# Antibody substitutions at an acidic surface of an ArsR family regulator

A helical aspartate, predicted to meet several residues of one antibody loop, is the most distinctive feature of this site on an ArsR family transcriptional regulator from Candidatus Accumulibacter. The binder is an antibody Fv. All structures, and every verdict on whether a change strengthens, weakens or preserves binding, come from computation rather than measurement.

Target: MDSATAHTFADRVREESRLEILRCLADAPEYTANDGLLHGHLLTCGLTVSHAALRTQLAWLNELGLAVVQRAGGELGITLATITDAGLDVAAGRSRVPGIARPRPGA

Starting Fv: VH: EVQLVESGGGLVQPGGSLRLSCAASGFSISSARIHWVRQAPGKGLEWVGWIKSDKGSTNYADSVKGRFTISADTSKNTAYLQMNSLRAEDTAVYYCARLSVKKDKETGKPKQNHYWGQGTLVTVSS VL: DIQMTQSPSSLSASVGDRVTITCRASQDIYFLLAWYQQKPGKAPKLLIYSAAFLQSGVPSRFSGSGSGTDFTLTISSLQPEDFATYYCQQTFDEPWTFGQGTKVEIK

The two are predicted to dock like this:
């Protein structure tokens, strides 16, 4: 049941971005992608978010254990995200987490 | 405890067929991508293909396309490799494999577990 | 298909030696390279994912480096349990391909 207040556009963008991050990772080689690749994927989905907003969503997913975020402290200086087993369930719609959009049903 | 167990290997003549099974326990295959990898005797590893059990989507190495089919039965928690039109070069130990990722609560880093079965030998010989 | 070429095909080394194995991809695979260890009669074991990240439970004497087309696995001080065959694998594009293997033998 939705709250007494309607979802804002920002709420919906955030919820859809979280889902698309998980779906991108679920399809990625070894379930892993860097923040640049994820940002580019969101843009192709029409989800125009800043890099800072993306990092906030990655941190949120990491706190819930749906993805794990690592900083590469070496020569590459990149942020990697890896989807967990729990994240795979959310991306596929097998489980629900408030704050993440539901994947659309198949056919 | 997560386990993968392959079965169904054996001796078959060229042109024959075999179906391999990958029985999973300790997790639902509907939440996983299951890979098949083979290794000819004394040779290196060759990826065969994968299935995403929830949608049934698959992909295959060129060496087996059109001859091999990967499927899953979620009610039996089992993935299958159907091998048709077998050739001598298909002789190998066949493994199924799955990557599991969890967040390590103490370190915050990924805790990766690569689950491989023990393998099942397929010998294609006249 | 992306071809992966390992060098050397075999090497002999003593306990305590520094061992270096290289892997070259036929095209840019960015950092999407894994290293595996395999002992006779056993399934492969993941050592390194995404070129440089150590798999959980793998000793710190193992390290990976490289990006683009040239990659290196290093064992800083070879131990008796490290005598095995090592494979690189690219995960950038399907079909995912392996190098031909490097056998590390006791001198």
């Amino acid at each position: 049941m939705d709250s007494a207040t309607a979802h804002t556009f920002a709420d919906r963008v955030r919820e859809e971005s979280r889902l698309e991050i998980l779906r991108c990772l679920a399809d990625a080689p070894e379930y892993t992608a860097n923040d640049g690749l994820l940002h580019g994927h969101l843009l192709t989905c029409g989800l125009t978010v800043s890099h800072a907003a993306l990092r906030t969503q990655l941190a949120w997913l990491n706190e819930l254990g749906l993805a794990v975020v690592q900083r590469a402290g070496g020569e590459l200086g990149i942020t990697l995200a890896t989807i967990t087993d729990a994240g795979l369930d959310v991306a596929a719609g097998r489980s629900r987490v408030p704050g993440i959009a539901r994947p659309r049903p198949g056919a | 405890e997560v386990q993968l167990v392959e079965s169904g290997g054996g001796l078959v003549q060229p042109g024959g067929s075999l179906r391999l099974s990958c029985a999973a326990s300790g997790f639902s295959i509907s939440s996983a991508r299951i890979h098949w990898v083979r290794q000819a005797p004394g040779k290196g590893l060759e990826w065969v293909g994968w299935i995403k059990s929830d949608k049934g989507s698959t992909n295959y190495a060129d060496s087996v396309k059109g001859r091999f089919t990967i499927s899953a039965d979620t009610s039996k928690n089992t993935a299958y490799l159907q091998m048709n039109s077998l050739r001598a070069e298909d002789t190998a130990v066949y493994y199924c494999a799955r990557l599991s990722v969890k967040k390590d609560k103490e370190t915050g880093k990924p805790k990766q577990n690569h689950y491989w079965g023990q393998g099942t030998l397929v010998t294609v010989s006249s | 298909d992306i071809q992966m070429t390992q060098s050397p095909s075999s090497l002999s080394a003593s306990v305590g030696d520094r061992v270096t194995i290289t892997c070259r991809a036929s095209q840019d695979i960015y950092f999407l390279l894994a290293w595996y260890q395999q002992k006779p009669g056993k399934a492969p074991k993941l050592l390194i994912y995404s070129a440089a990240f150590l798999q959980s439970g793998v000793p710190s004497r193992f390290s990976g480096s490289g990006s683009g087309t040239d990659f290196t696995l290093t064992i800083s001080s070879l131990q008796p349990e490290d005598f095995a065959t090592y494979y690189c694998q690219q995960t950038f594009d399907e079909p995912w391909t392996f190098g031909q293997g490097t056998k590390v033998e006791i001198k």

Numbering is sequential along each chain. Binder residues are marked heavy or light; all others belong to the target. The aspartate, Asp85, initially engages heavy Arg98, Ser100, Val101 and Lys102 in CDR-H3. Each variant is made from, and compared with, the best design so far, called the incumbent.

## 1. CDR-H3 and the light chain

Heavy Val101→Arg/light Phe31→Ile/light Tyr49→Phe is expected to be a much weaker binder, and no reliable complex emerges. Previously, the valine lay against Thr82, Ile83 and Thr84, the phenylalanine against Asn34, Ile78 and Leu80, and the tyrosine hydrogen-bonded to Gln70. Arginine may be too large for the valine's place, but the three effects cannot be separated.

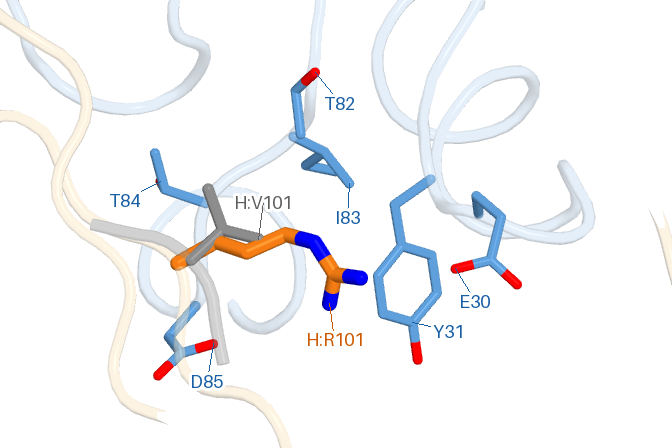
Heavy Val101→Arg near Thr82, Ile83, Thr84 and Asp85, with the old side chain gray, the new one orange and target residues blue. Each close-up shows one of several predicted models, with close polar atoms joined by dashes; the text goes by what most predictions agree on, which may be fewer bonds.

## 2. CDR-H1 and CDR-H3

Heavy Ala32→Arg/heavy Lys102→Glu/heavy Lys105→Tyr is predicted to be beneficial and becomes the incumbent. Where alanine only grazed Tyr31, arginine forms salt bridges with Asp85 and Asp89 and rests on Leu88. This plausibly outweighs its proximity to Arg94 and the loss of two salt bridges, heavy Lys102 to Asp85 and heavy Asp54 to Arg94. The new glutamate and tyrosine make little contact, though no substitution is tested alone.

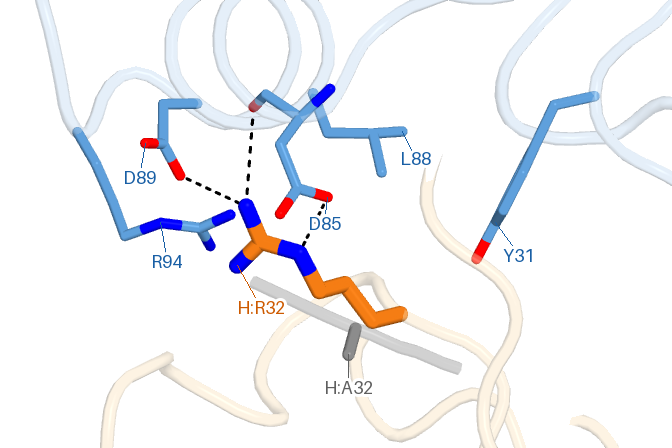
Heavy Ala32→Arg with Asp85, Leu88, Asp89 and Arg94.

## 3. CDR-H3 and CDR-L3

Heavy Leu99→Tyr/heavy Ser100→Gly/light Thr91→Glu is far less likely to bind, by the model, which cannot place it with confidence. The leucine had covered Glu30 and Tyr31, the serine had brushed Asp85, and the threonine had leaned on Glu30. Crowding by tyrosine, a looser loop or repulsion between glutamates could each contribute.

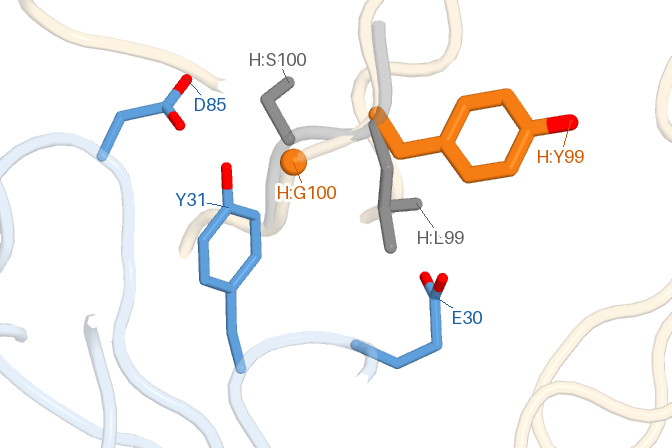
Heavy Leu99→Tyr/heavy Ser100→Gly beside Glu30, Tyr31 and Asp85.

## 4. CDR-H1 and CDR-L1

Heavy Arg33→Lys/light Phe31→Ile is predicted to be neutral, so the incumbent stays. Like arginine, lysine hydrogen-bonds to the backbone of Asp27 and Ala28, suggesting that either long cation serves. Isoleucine keeps the contact with Ala72 but loses Leu80. Its tolerance here points toward the other two substitutions of variant 1.

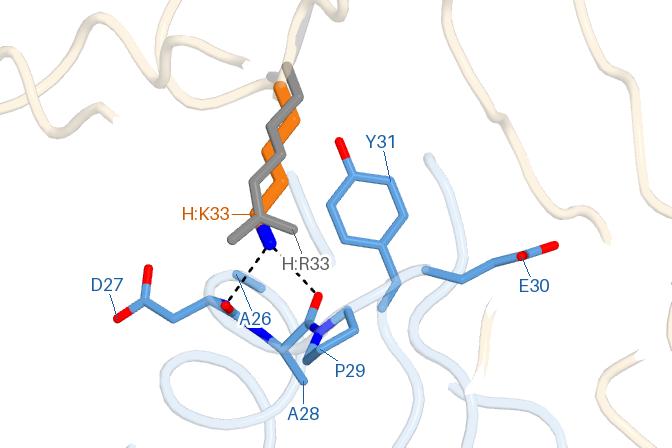
Heavy Arg33→Lys against the target segment from Ala26 to Tyr31.

## 5. CDR-H1, CDR-H3 and CDR-L3

With heavy Arg32→Tyr/heavy Val101→Leu/light Trp96→Tyr, predicted affinity decreases sharply, and the binding mode is unresolved. Tyrosine cannot reproduce the arginine's salt bridges to Asp85 and Asp89. The variant also alters the valine on Thr82 and Thr84 and the tryptophan hydrogen-bonded to Glu30, so the cause is uncertain.

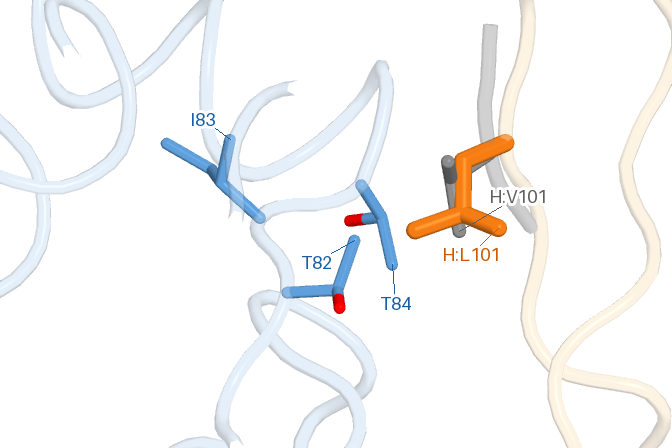
Heavy Val101→Leu next to Thr82, Ile83 and Thr84.

## 6. CDR-H2, CDR-H3 and CDR-L3

Heavy Lys55→Leu/heavy Pro110→Gly/light Asp93→Val performs on a par with the incumbent in silico and is not retained. Leucine removes a positive charge near Arg23 but loses contact with Ala107. Glycine gives up the proline's packing against Val68 and Gln70, while valine, like aspartate, hardly reaches Pro29. These contacts may be minor, or the changes may offset one another.

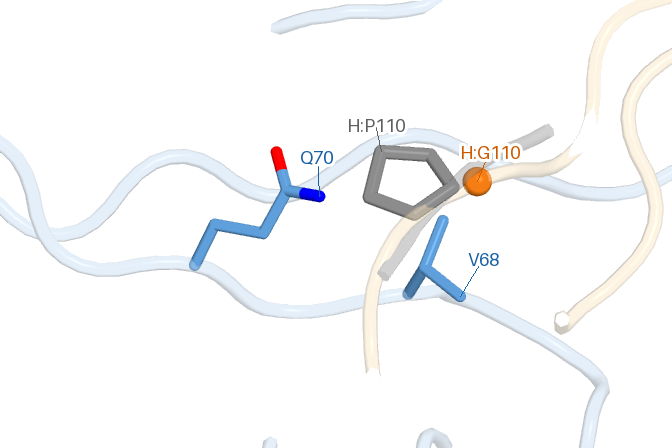
Heavy Pro110→Gly with Val68 and Gln70.

## 7. CDR-L1

Light Leu32→Phe is expected to be a stronger binder and is carried forward. Leucine had no persistent target contact, and phenylalanine only skims Thr32, Gln70 and Thr82. The larger ring may fill space beside these strand residues, but such faint contacts do not explain the gain.

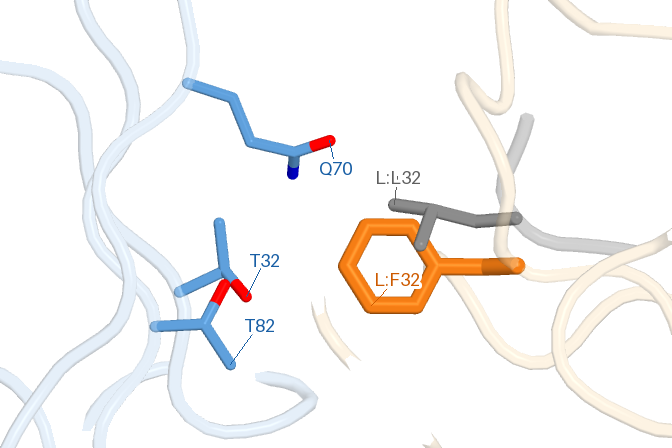
Light Leu32→Phe near Thr32, Gln70 and Thr82, with the earlier binder superposed on the new pose.

## 8. CDR-H1

Heavy Arg33→Glu is predicted to be strongly deleterious. Glutamate cannot donate the arginine's hydrogen bonds to the backbone of Asp27 and Ala28, and it brings negative charge to an already acidic segment. The binder shifts, losing the salt bridge from heavy Lys52 to Asp27 and the hydrogen bond from light Trp96 to Glu30.

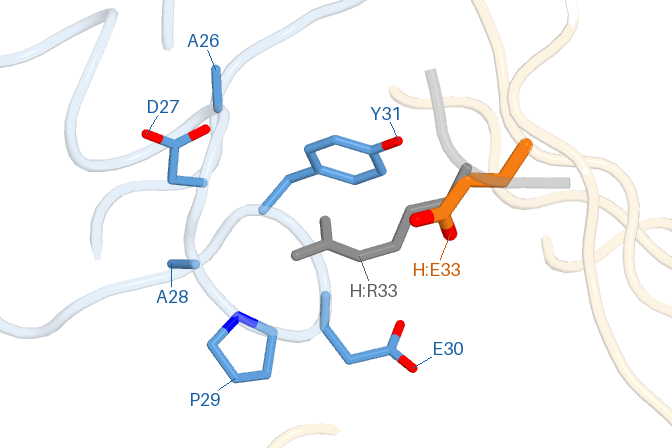
Heavy Arg33→Glu facing Asp27, Ala28, Glu30 and Tyr31.

## 9. CDR-H1 and CDR-H3

Heavy Arg32→Tyr/heavy Val101→Ser/heavy Lys103→Arg greatly underperforms in silico, yielding no trustworthy complex. The arginine's two salt bridges are again forfeited, and serine offers Thr82 and Thr84 less nonpolar surface than valine. The replaced lysine had bonded to the Asn62 backbone and touched Val68. As in variant 5, heavy positions 32 and 101 change together, leaving their roles entangled.

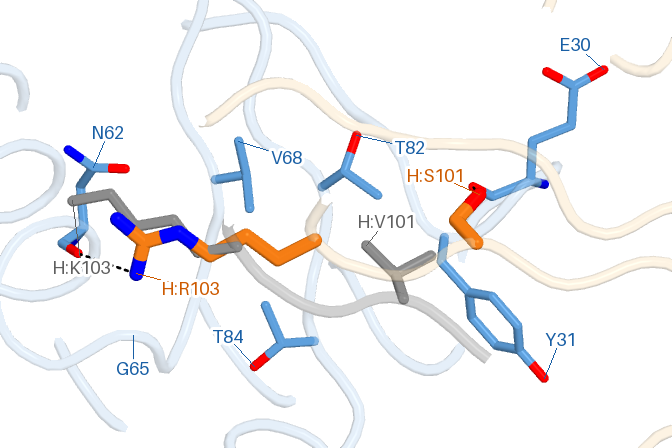
Heavy Val101→Ser/heavy Lys103→Arg with Asn62, Val68, Thr82 and Thr84.

## 10. CDR-H1

For heavy Arg33→Ser, predicted affinity decreases greatly. Serine appears too short to reach the backbone of Asp27 and Ala28. The pose moves, breaking the salt bridges from heavy Arg32 to Asp89 and heavy Lys52 to Asp27. Because serine is uncharged, repulsion alone is unlikely to explain variant 8; the arginine probably anchors the binder.

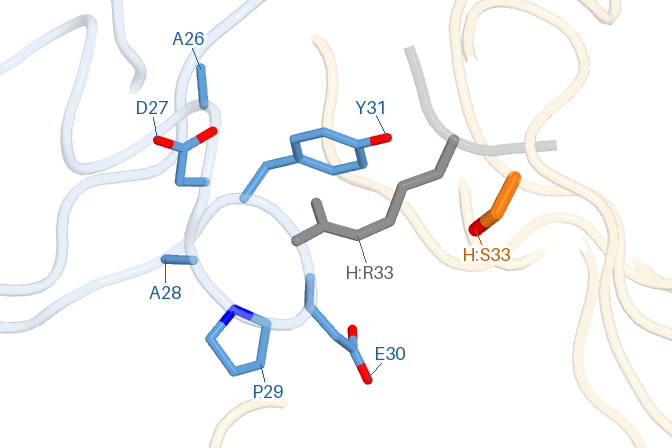
Heavy Arg33→Ser facing Asp27, Ala28 and Tyr31.

## 11. CDR-H2 and CDR-H3

Heavy Lys55→Arg/heavy Gln112→Lys is expected to be a much stronger binder and takes over as incumbent. Neither original residue held a lasting target contact. Arginine now pairs with Asp27 and hydrogen-bonds to the Ala107 backbone, despite nearby Arg23. Lysine forms a salt bridge with Glu30 and hydrogen bonds to its backbone and to Thr32. Both complement acidic residues, a likely source of their joint benefit.

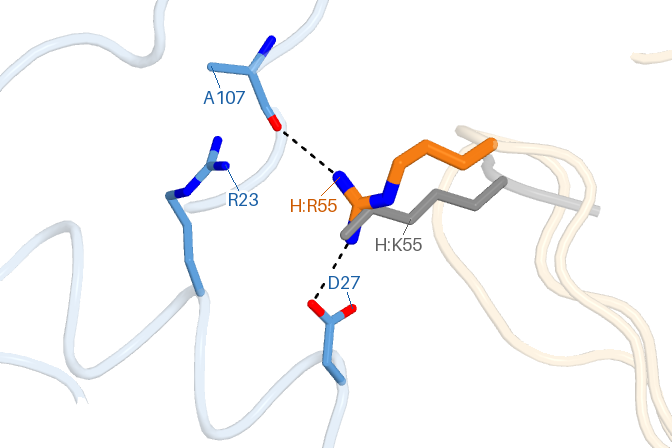
Heavy Lys55→Arg with Arg23, Asp27 and Ala107.

## 12. CDR-H3

Heavy His114→Phe is less likely to bind, by the model. Histidine only glanced off Glu30, and phenylalanine makes no sustained contact. Elsewhere, heavy Arg33 and Lys52 lose hydrogen bonds to the backbone of Ala28 and Ala26, respectively, although the light chain gains contacts. The effect may be indirect, since the local change explains little.

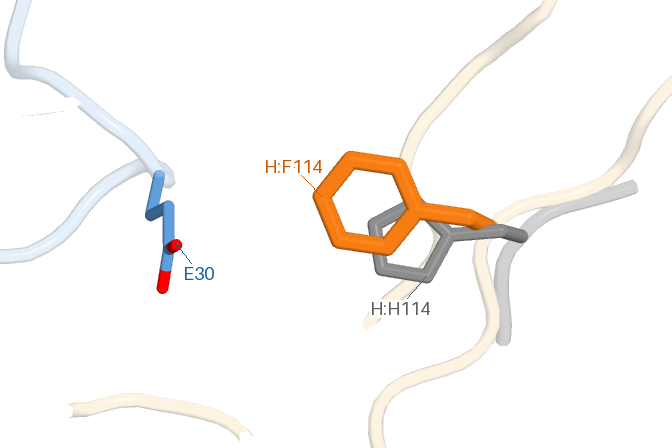
Heavy His114→Phe near Glu30.

## 13. CDR-L3

Light Phe92→Tyr leaves predicted affinity essentially unchanged and is not adopted. Both rings sit at the fringe of Pro29 and Glu30, and the added hydroxyl finds no target partner.

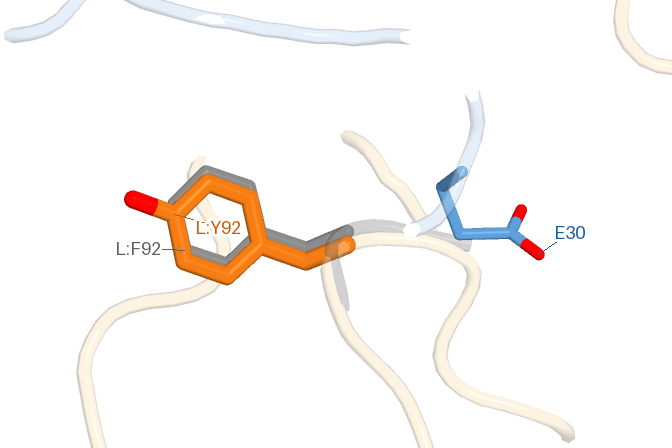
Light Phe92→Tyr near Glu30.

## 14. CDR-H2 and CDR-L3

Heavy Lys52→Asn/light Asp93→Ser is predicted to be deleterious. Shorter and uncharged, asparagine loses the lysine's salt bridge with Asp27 and its hydrogen bond to the Ala26 backbone. The replaced aspartate scarcely met the target, so the lysine's removal is the likelier, though unproven, cause.

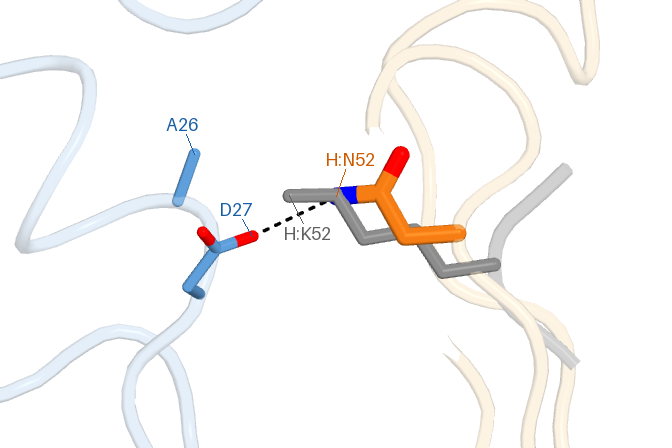
Heavy Lys52→Asn with Ala26 and Asp27.

## 15. CDR-H1 and CDR-L1

Heavy Ser30→Gly/heavy Arg33→Ile/light Tyr30→Leu underperforms in silico. Isoleucine lies against Tyr31 but cannot supply the hydrogen bonds to Asp27 and Ala28, consistent with a preference for a long cation. Glycine loses a backbone hydrogen bond to Arg94, which heavy Ser31 picks up, and leucine loses the tyrosine's contact with Ala72. The penalty may be shared.

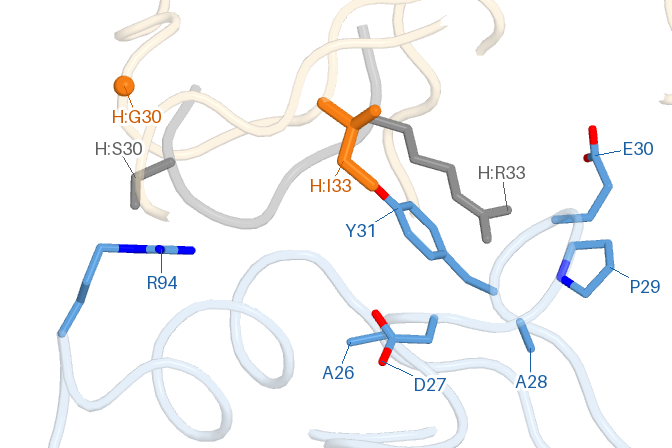
Heavy Ser30→Gly/heavy Arg33→Ile with Asp27, Ala28, Tyr31 and Arg94.

## The best design and what the target favors

Variant 11 is the best overall and is expected to be a much stronger binder than the starting Fv. It carries heavy Ala32→Arg/Lys55→Arg/Lys102→Glu/Lys105→Tyr/Gln112→Lys and light Leu32→Phe.

Final Fv: VH: EVQLVESGGGLVQPGGSLRLSCAASGFSISSRRIHWVRQAPGKGLEWVGWIKSDRGSTNYADSVKGRFTISADTSKNTAYLQMNSLRAEDTAVYYCARLSVEKDYETGKPKKNHYWGQGTLVTVSS VL: DIQMTQSPSSLSASVGDRVTITCRASQDIYFFLAWYQQKPGKAPKLLIYSAAFLQSGVPSRFSGSGSGTDFTLTISSLQPEDFATYYCQQTFDEPWTFGQGTKVEIK

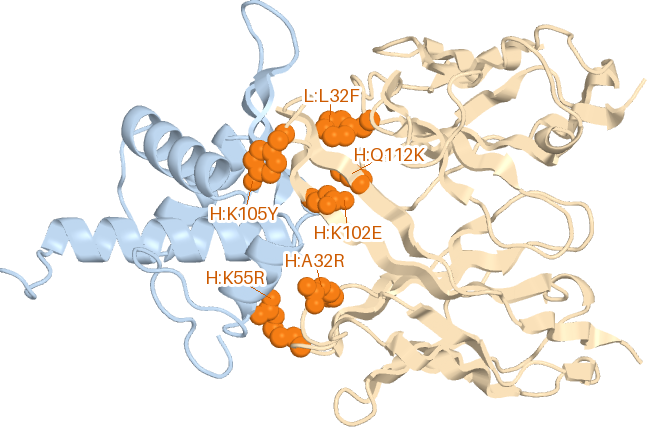
The final complex, with the target pale blue, the binder pale orange and side chains that differ from the start as orange spheres.

The predictions favor long, positively charged side chains directed at two acidic patches. Heavy Arg32 and Arg98 engage Asp85, with the former also reaching Asp89. At the other patch, heavy Lys52 and Arg55 pair with Asp27, and heavy Lys112 with Glu30. Heavy position 33 has the clearest requirement: arginine, or apparently lysine, bonding to the backbone of Asp27 and Ala28.

Nonpolar contacts complete the modelled interface. Heavy Leu99 covers Glu30 and Tyr31, heavy Val101 fits against Thr82 to Thr84, and the favored light Phe32 rests on Leu80 in the final complex. Light positions 31, 92 and 93 appear more permissive.

The predictions argue against acidic, short or purely hydrophobic residues at heavy position 33, and against phenylalanine at heavy position 114. Replacing heavy Arg32, Lys52, Leu99 or Val101 also looks risky, although each was replaced only alongside other substitutions.